# Mutating an antibody Fv against an MmcQ/YjbR family protein

The target is an MmcQ/YjbR family DNA-binding protein from a Verrucomicrobiota bacterium.

Target sequence: MTTEALVEALRMRRPFKVTTADGRTFEVPHPEFAALTRSGRLLYVMLENDRTEALDVLLITGLEQEAPLPL

Starting Fv, with VH and VL each numbered sequentially: VH: QVQLVQSGAEVKKPGASVKVSCKASGYTFTLHFLQWVRQAPGQGLEWMGEIIPQAGEAEYTENFKDRVTMTRDTSTSTVYMELSSLRSEDTAVYYCARAAGASWVDRGAGVWGQGTLVTVSS VL: DIQMTQSPSSLSASVGDRVTITCGASENIKYGLNWYQQKPGKAPKLLIYGADNLADGVPSRFSGSGSGTDFTLTISSLQPEDFATYYCQNDDFTTATFGQGTKVEIK

The predicted pose of the binder on its target:
């Protein structure tokens, strides 16, 4: 996954979902629940129960985000 | 009402280390970045690095990576910046700052600590 | 690292004037171009983030524009409280870097 694609998803301020190479899926319901490191190497995602997972950006294989509704 | 309150002014000799604290109030330990910026007397702003306090992940500029360590204590909502091998050129006001919004991509620093003057003199 | 160059380094203007400060980057900036105001003895205050978004509580006489390598901060009608030094900042993926600052003096 490119850093730009993740930055663009985060800037949309809408829910999105990422899939890692091992098939796990991580839902980001609000922008506060994810942080991309400045290096672009790791995406931290906040899970249920205030746990945090660090995802290697090179191992993120999918990103799903719904487009904004028209007017 | 997020506030950042820094530790007090310090006077150090060359070769020593300094550790500046930055306590966050408002209990917003999320994935917001907290940055450290310094300003030498009469000079501009210099970005030193940042930490994600909840994760403990830190990144530093090349100029500081060998001398700076950023850490946190989640139980007190406090972050620390330690600068070692101090030189007279390290005399500056040191600021901690946090992103303006909930967005970690828009890292513009919207909340600033009051600053900590560190003076390095023989 | 991206080099940030502000122009002018200082200026003097009268209350009510339109003031324009520019910031040039050595490489394209896509997301993180910010503007700060700093008064003597105080911490910087964020004015503009992401080139053109006004920060909360900042008067609407401040605005930002630009893209790529050329960015502008505008004060549409200068007020006495706008005497300060202004900094641009690149806050993109590599490292954050500040411009050298622009000092605005009120005539």
């Amino acid at each position: 996954m490119t850093t730009e694609a993740l930055v663009e998803a985060l800037r949309m301020r809408r829910p999105f979902k990422v899939t890692t190479a091992d098939g796990r899926t991580f839902e980001v319901p609000h922008p506060e629940f994810a942080a991309l490191t400045r290096s672009g190497r790791l995406l931290y995602v906040m899970l249920e129960n205030d746990r945090t997972e660090a995802l290697d950006v090179l191992l993120i294989t999918g990103l799903e985000q719904e487009a904004p509704l028209p007017l | 009402q997020v506030q950042l309150v820094q530790s007090g002014a310090e006077v150090k000799k060359p070769g020593a280390s300094v550790k500046v604290s930055c306590k966050a109030s408002g209990y917003t330990f999320t994935l917001h970045f907290l940055q450290w910026v310094r300003q030498a007397p009469g000079q501009g702003l210099e970005w030193m690095g940042e930490i994600i306090p909840q994760a403990g992940e830190a990144e530093y500029t090349e100029n500081f990576k060998d001398r700076v360590t950023m850490t946190r204590d989640t139980s007190t909502s406090t972050v620390y910046m330690e600068l070692s091998s101090l030189r007279s050129e390290d005399t500056a006001v040191y600021y901690c700052a946090r992103a303006a919004g909930a967005s970690w991509v828009d890292r513009g620093a919207g909340v600033w600590g009051q600053g900590t003057l560190v003076t390095v003199s023989s | 690292d991206i080099q940030m160059t502000q122009s002018p380094s200082s200026l003097s203007a009268s209350v009510g004037d339109r003031v324009t400060i520019t910031c040039g980057a050595s490489e394209n900036i896509k997301y993180g171009l910010n503007w700060y105001q700093q008064k003597p003895g105080k911490a910087p205050k964020l004015l503009i983030y992401g080139a053109d978004n006004l920060a909360d509580g900042v008067p609407s006489r401040f605005s930002g524009s630009g893209s790529g390598t050329d960015f502008t901060l505008t004060i549409s009608s200068l007020q006495p409280e706008d005497f300060a030094t202004y900094y641009c900042q690149n806050d993109d993926f590599t490292t954050a870097t500040f411009g050298q600052g622009t000092k605005v003096e009120i005539k």

All structures and outcomes here are computed predictions, not measurements, and real binding may differ.

## 1. VH L34M, S103Y, W104D and VL F93R

The mutant carrying VH L34M, S103Y, W104D and VL F93R is predicted to associate more readily than the starting design.

In CDR-H3, VH Trp104 lies against target Leu10, Pro31 and Ala34. Aspartate trades those contacts for a salt bridge with target Arg13. Next door, VH Ser103 only grazes that arginine, whereas the larger tyrosine reaches target Glu32, Ala35 and Met46. VL Arg93 gives up the phenylalanine's contacts with target Thr3 and Val7, and VH position 34 makes no lasting contact either way.

The CDR-H3 pair plausibly supplies the gain, but no mutation is isolated. All four carry forward in the incumbent, the best design so far.

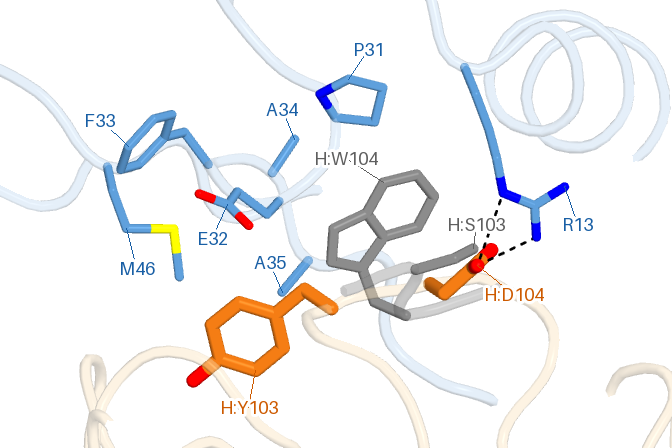
VH W104D and S103Y near target Arg13, Glu32, Ala35 and Met46, with old side chains gray, new ones orange and target residues blue. Here and below, any dashes link polar atoms that lie close in one sampled model; the discussion ignores those that don't recur across predictions.

## 2. VH F33W, V105I and VL T95V

Owing to VH F33W, V105I and VL T95V, the modelled complex weakens greatly.

In the incumbent, VH Phe33 rests on target Ala35, VH Val105 meets target Val7, Leu10 and Arg11, and VL Thr95 brushes target Arg38. The mutant cannot be placed reliably, so crowding by the larger VH side chains is only a guess. The incumbent stays.

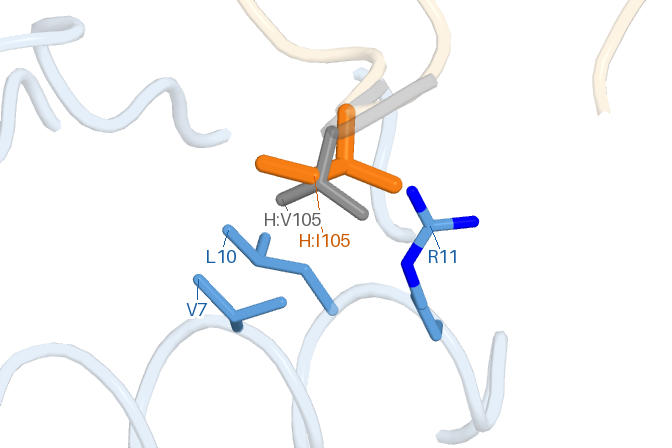
VH V105I beside target Val7, Leu10 and Arg11.

## 3. VH I52L

With VH I52L, the predicted complex seems more loosely bound.

Both isomers touch target Ala35 and Tyr44, but their neighbours change. VH Glu57 loses its hydrogen bond to target Tyr44, VH Glu59 leaves target Thr37, and VH Tyr103 leaves target Ala35. New CDR-H1 contacts with target Leu36 and Met46 apparently do not compensate. Isoleucine's branching near the backbone may hold the surrounding residues in better register, and it is retained.

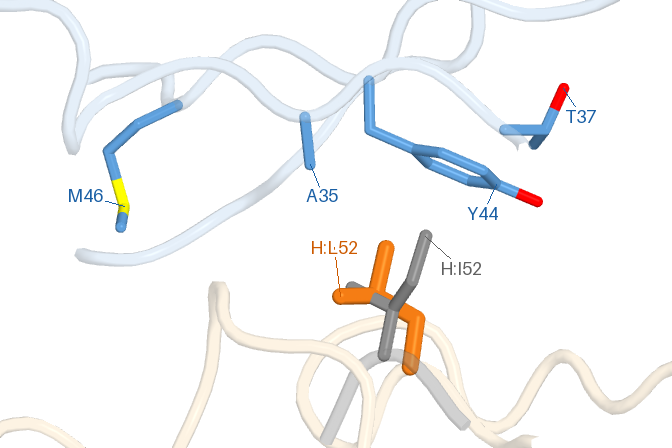
VH I52L with target Ala35, Thr37, Tyr44 and Met46.

## 4. VH Q54E, E57Y, V105D and R107T

For VH Q54E, E57Y, V105D and R107T, predicted binding deteriorates sharply relative to the incumbent.

No dependable complex emerges. The mutations replace VH Glu57, the hydrogen-bond partner of target Tyr44, and VH Arg107, which bonds to the backbone of target Leu36. They also put acids where VH Gln54 meets target Met46 and VH Val105 meets target Leu10. Burying charge against nonpolar groups is usually costly, though any of the four could be responsible.

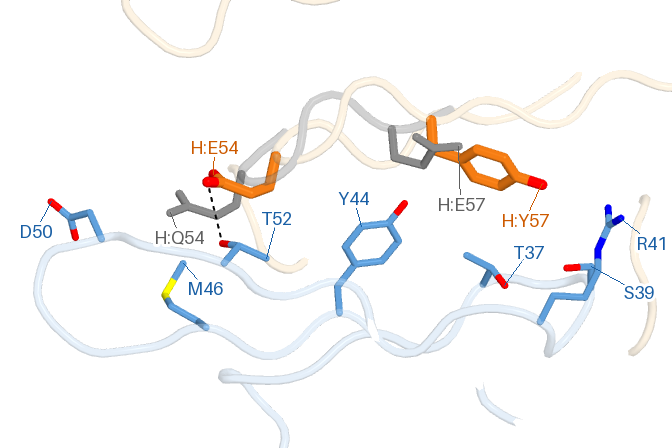
VH Q54E and E57Y near target Tyr44, Met46 and Asp50.

## 5. VH A102S

Against the incumbent, the VH A102S mutant loses on predicted affinity.

Alanine and serine both lie against target Glu32, so the contacts do not explain the loss. Alanine stays.

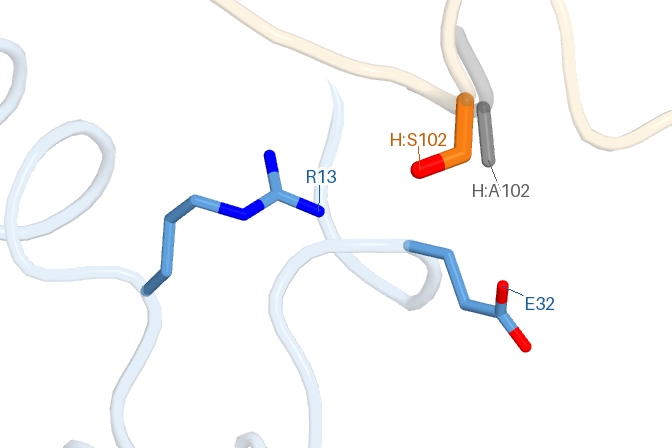
VH A102S with target Arg13 and Glu32.

## 6. VH R107S, VL K30M and R93L

The mutant combining VH R107S with VL K30M and R93L is expected to associate far less readily than the incumbent.

Its placement is uncertain, leaving only the old contacts as a guide. Methionine cannot keep the salt bridge from VL Lys30 to target Glu8, and serine is probably too short to replace VH Arg107 against target Leu36 and Arg38. VL Arg93 has only a glancing contact with that arginine to lose.

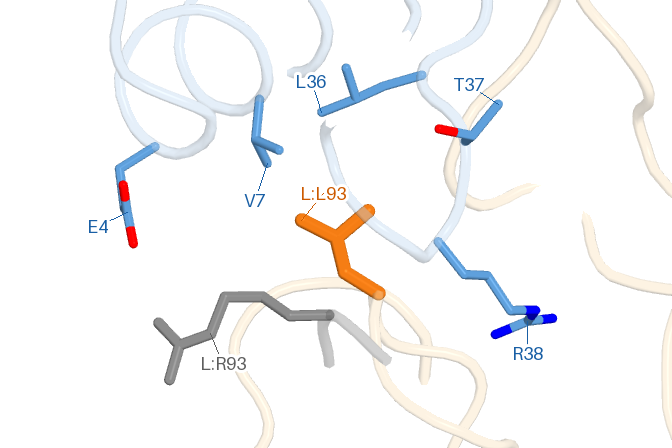
VL R93L with target Glu4, Val7 and Arg38.

## 7. VH F33I

Owing to VH F33I, the computed complex weakens markedly.

The CDR-H1 phenylalanine covers target Ala35, while isoleucine makes no persistent target contact. Because this mutation stands alone, it suggests that hydrophobicity is not enough: the ring's reach or flat shape seems necessary to meet so small a side chain.

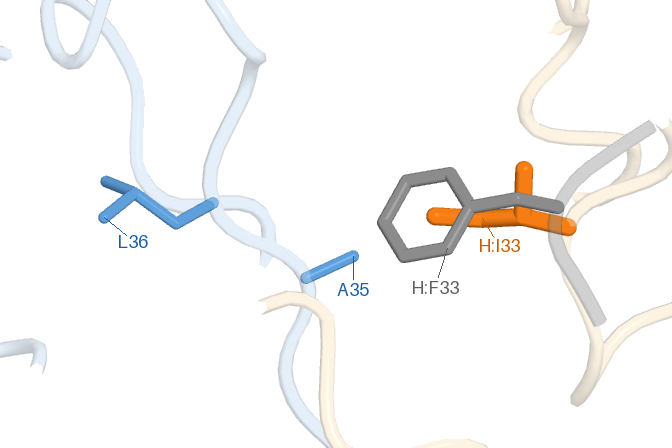
VH F33I with target Ala35 and Leu36.

## 8. VH F33A, E59L and VL A96W

With VH F33A, E59L and VL A96W, the modelled complex seems much more loosely bound.

No trustworthy arrangement is found. Alanine removes the ring over target Ala35, and leucine cannot reproduce the hydrogen bonds from VH Glu59 to the target loop at Arg38 and Ser39. Tryptophan adds considerable bulk where VL Ala96 skims target Arg38. Their separate costs are unknown.

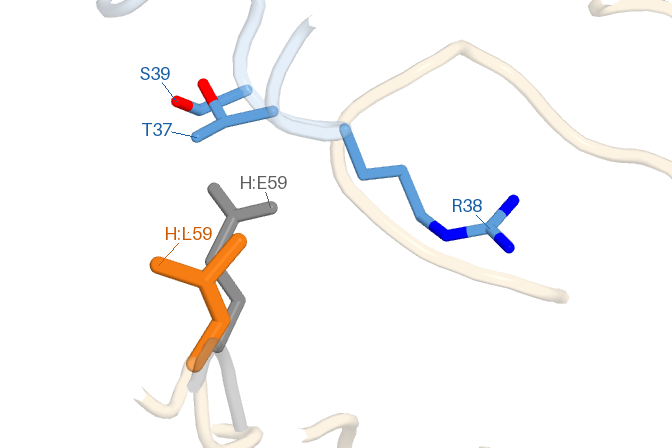
VH E59L, overlaid on the earlier design's pose, with target Thr37, Arg38 and Ser39.

## 9. VH Y103I, D106T and VL R93E

For VH Y103I, D106T and VL R93E, computed binding falls far below the incumbent's.

The mutant has no reliable binding geometry. It lacks both the VH Tyr103 ring that spans target Glu32, Ala35 and Met46 and the VH Asp106 charge that pairs with target Arg11 and Arg13. Either loss could matter, and an acid at VL position 93, near target Arg38, does not rescue the combination.

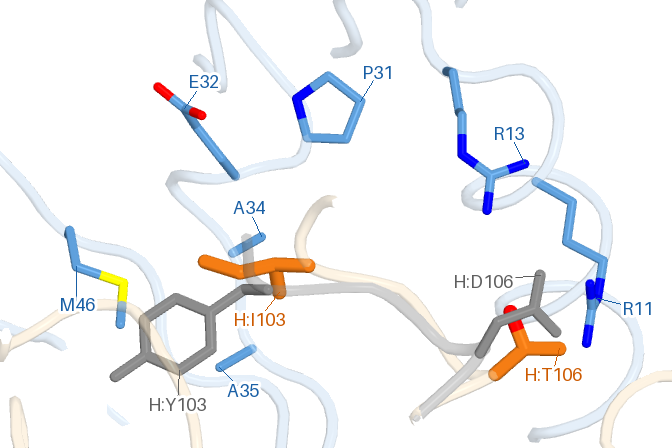
VH Y103I and D106T, superimposed on the earlier design's pose, with target Arg11, Arg13, Glu32 and Met46.

## 10. VH E59W, V105D and D106T

Against the incumbent, the VH E59W, V105D and D106T mutant loses heavily on predicted affinity.

The new contacts cannot be read with confidence. In effect, the CDR-H3 acid moves from VH position 106, where it pairs with target arginines, to 105, which faces target Val7 and Leu10 as well as Arg11. Charge probably needs precise placement here. Tryptophan also removes the carboxylate that bonds to target Ser39.

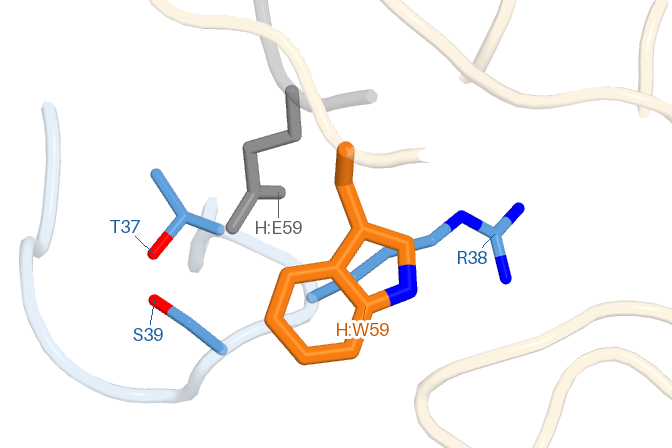
VH E59W beside target Thr37, Arg38 and Ser39.

## 11. VH L31Q, D106W and VL Y31R

The mutant bearing VH L31Q, D106W and VL Y31R is predicted to associate much less readily than the incumbent.

VH Trp106 merely brushes target Arg11, without the aspartate's salt bridges. VL Tyr31 lies along target Val7, Glu8 and Arg11, but arginine there finds no stable partner. VH residue 31 shifts from target Phe33 to Glu32. Elsewhere, links to target Leu10, Arg13 and Tyr44 are lost, suggesting that the disruption spreads beyond the mutated sites.

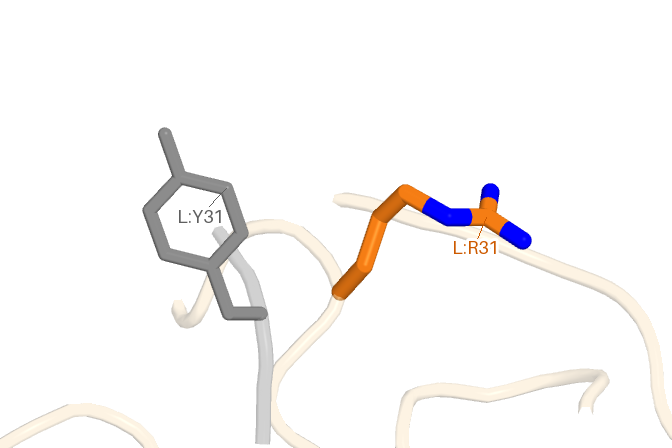
VL Y31R, with the old binder overlaid on the new pose and no target residue near enough to draw.

## 12. VH E59T, V105D, VL Y31Q and D91L

Owing to VH E59T and V105D together with VL Y31Q and D91L, the predicted complex weakens severely.

No credible structure results, but two regions are probably affected. At the target loop, the mutant lacks VH Glu59 and the salt bridge from VL Asp91 to target Arg38. At the target helix bearing Val7 and Arg11, more polar residues replace VH Val105 and VL Tyr31.

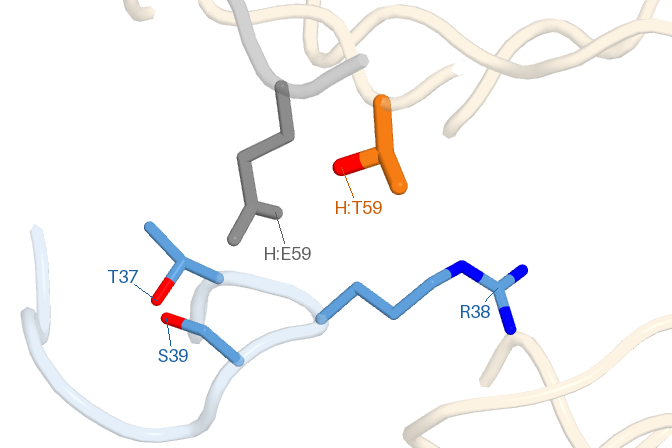
VH E59T with target Thr37, Arg38 and Ser39.

## 13. VH Q54R, VL T95S and A96L

With VH Q54R and VL T95S and A96L, the modelled complex seems more tightly bound.

VH Gln54 touches target Met46. Arginine keeps that contact, reaches target Asp50, and hydrogen-bonds to target Thr52 and the backbone of Asp50 and Arg51. VL Leu96 settles against target Arg38, which alanine hardly reaches, while VL Ser95 makes no lasting contact. Target Arg38 loses its contact with VH Trp47 and its salt bridge with VH Glu50.

The longer side chains plausibly outweigh these losses, though the credit cannot be divided. This mutant becomes the incumbent.

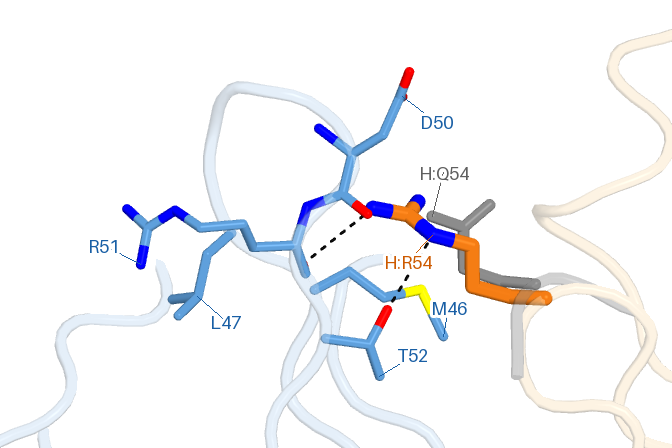
VH Q54R with target Met46, Asp50, Arg51 and Thr52.

## 14. VH L31S

For VH L31S, predicted binding improves relative to the incumbent.

Leucine leans on target Phe33, whereas serine only grazes target Glu32. VH Asp104 now nestles against target Arg13, although VH Arg54 loses its hydrogen bond to target Thr52 and VH Glu59 sits less snugly on target Ser39. A smaller residue may let CDR-H3 settle, but the contacts offer no clear explanation. Serine joins the incumbent.

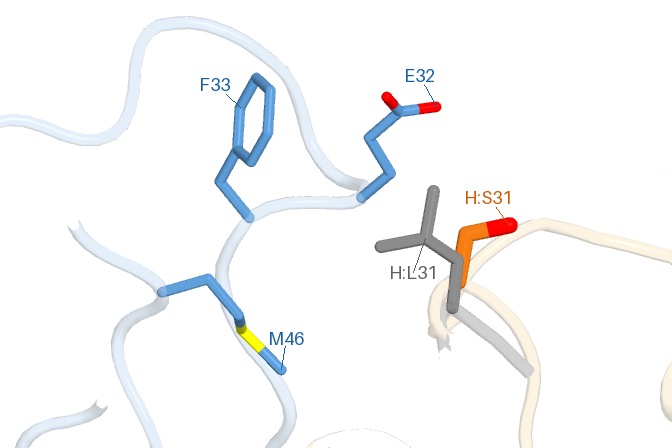
VH L31S near target Glu32, Phe33 and Met46.

## 15. VH D104N

Against the incumbent, the VH D104N mutant loses by a wide margin on computed affinity.

Asparagine is about the size of aspartate but neutral. It gives up the salt bridge with target Arg13 and only skims target Pro31 and Ala34. VL also loses its salt bridge with target Glu8 and its backbone hydrogen bonds to target Arg38. Regained contacts, including the pairing of VH Glu50 with target Arg38, do not appear to compensate. The charge at VH position 104 likely anchors the interface, and aspartate stays.

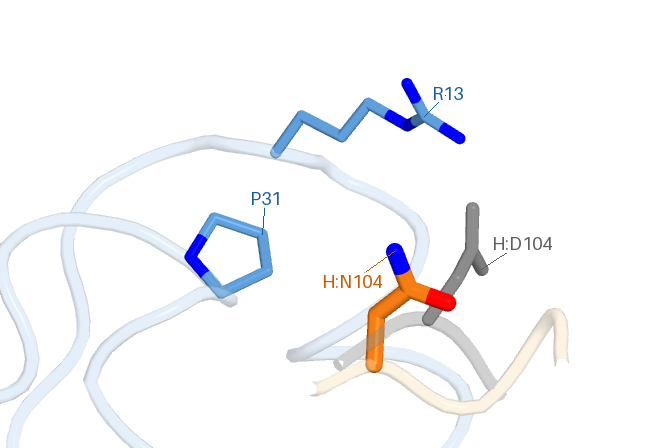
VH D104N with target Arg13 and Pro31.

## 16. VH S31V, I52V, E57S and R107D

The VH S31V, I52V, E57S and R107D mutant is expected to associate far less readily than the incumbent.

It cannot be positioned with confidence. VH Ser31 has little contact to lose, but shortening VH Ile52 and Glu57 probably uncovers target Tyr44. An acid at VH position 107 might seem attractive beside target Arg38, yet it replaces the arginine that bonds to the backbone of target Leu36. The incumbent stays.

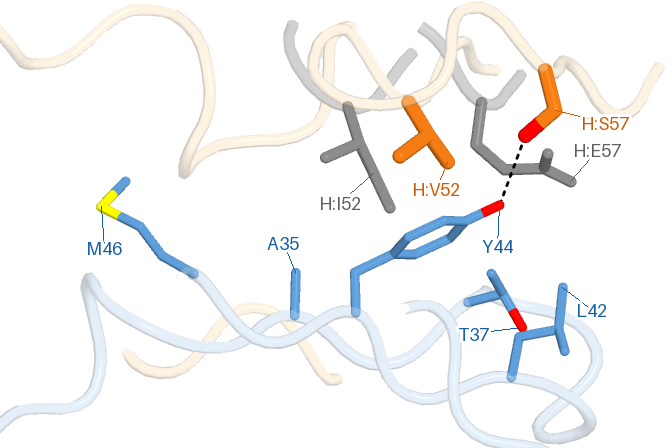
VH I52V and E57S with target Ala35, Thr37 and Tyr44.

## The resulting design

Mutant 14 is the overall best, with predicted binding far better than the start's and a confidently modelled interface. It carries VH L31S, L34M, Q54R, S103Y and W104D, plus VL F93R, T95S and A96L.

Final sequence: VH: QVQLVQSGAEVKKPGASVKVSCKASGYTFTSHFMQWVRQAPGQGLEWMGEIIPRAGEAEYTENFKDRVTMTRDTSTSTVYMELSSLRSEDTAVYYCARAAGAYDVDRGAGVWGQGTLVTVSS VL: DIQMTQSPSSLSASVGDRVTITCGASENIKYGLNWYQQKPGKAPKLLIYGADNLADGVPSRFSGSGSGTDFTLTISSLQPEDFATYYCQNDDRTSLTFGQGTKVEIK

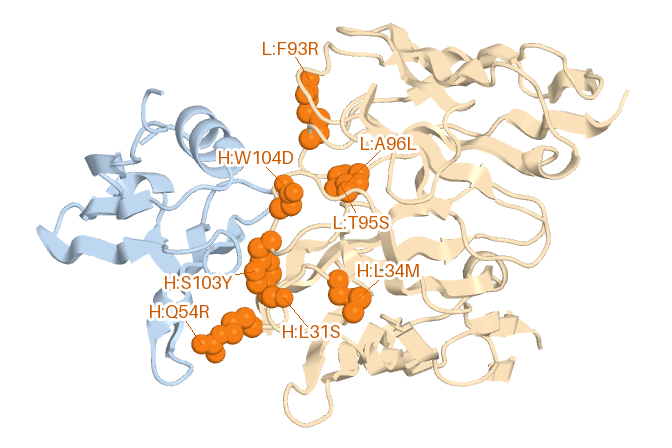
The whole final complex, with the target pale blue, the binder pale orange and side chains that differ from the start as orange spheres.

## What this target wants from a binder

The predictions favor acids facing the target's arginines: VH Asp104 at Arg13, VH Asp106 at Arg11 and VL Asp91 at Arg38. Only the first is tested alone. Around target Ala35 and Tyr44 they favor precise nonpolar shapes, namely phenylalanine at VH 33 and isoleucine at VH 52. Single mutations also support serine over leucine at VH 31 and alanine over serine at VH 102.

Grouped mutations give weaker support to the rest. VH Tyr103 lays a ring against target Met46, VH Val105 and VL Tyr31 cover the target helix around Arg11, and VL Leu96 flanks target Arg38. Hydrogen bonds run from VH Arg54 and Arg107 to the target backbone, and from VH Glu57 and Glu59 to target Tyr44 and Ser39. VL Lys30 pairs with target Glu4 and Glu8.

The predictions disfavor neutralizing VH Asp104 or removing the VH Phe33 ring. Every combination that replaces VH Glu59, Val105, Asp106 or Arg107 also fares poorly. Even conservative swaps, such as isoleucine to leucine or aspartate to asparagine, can lower predicted affinity for this target.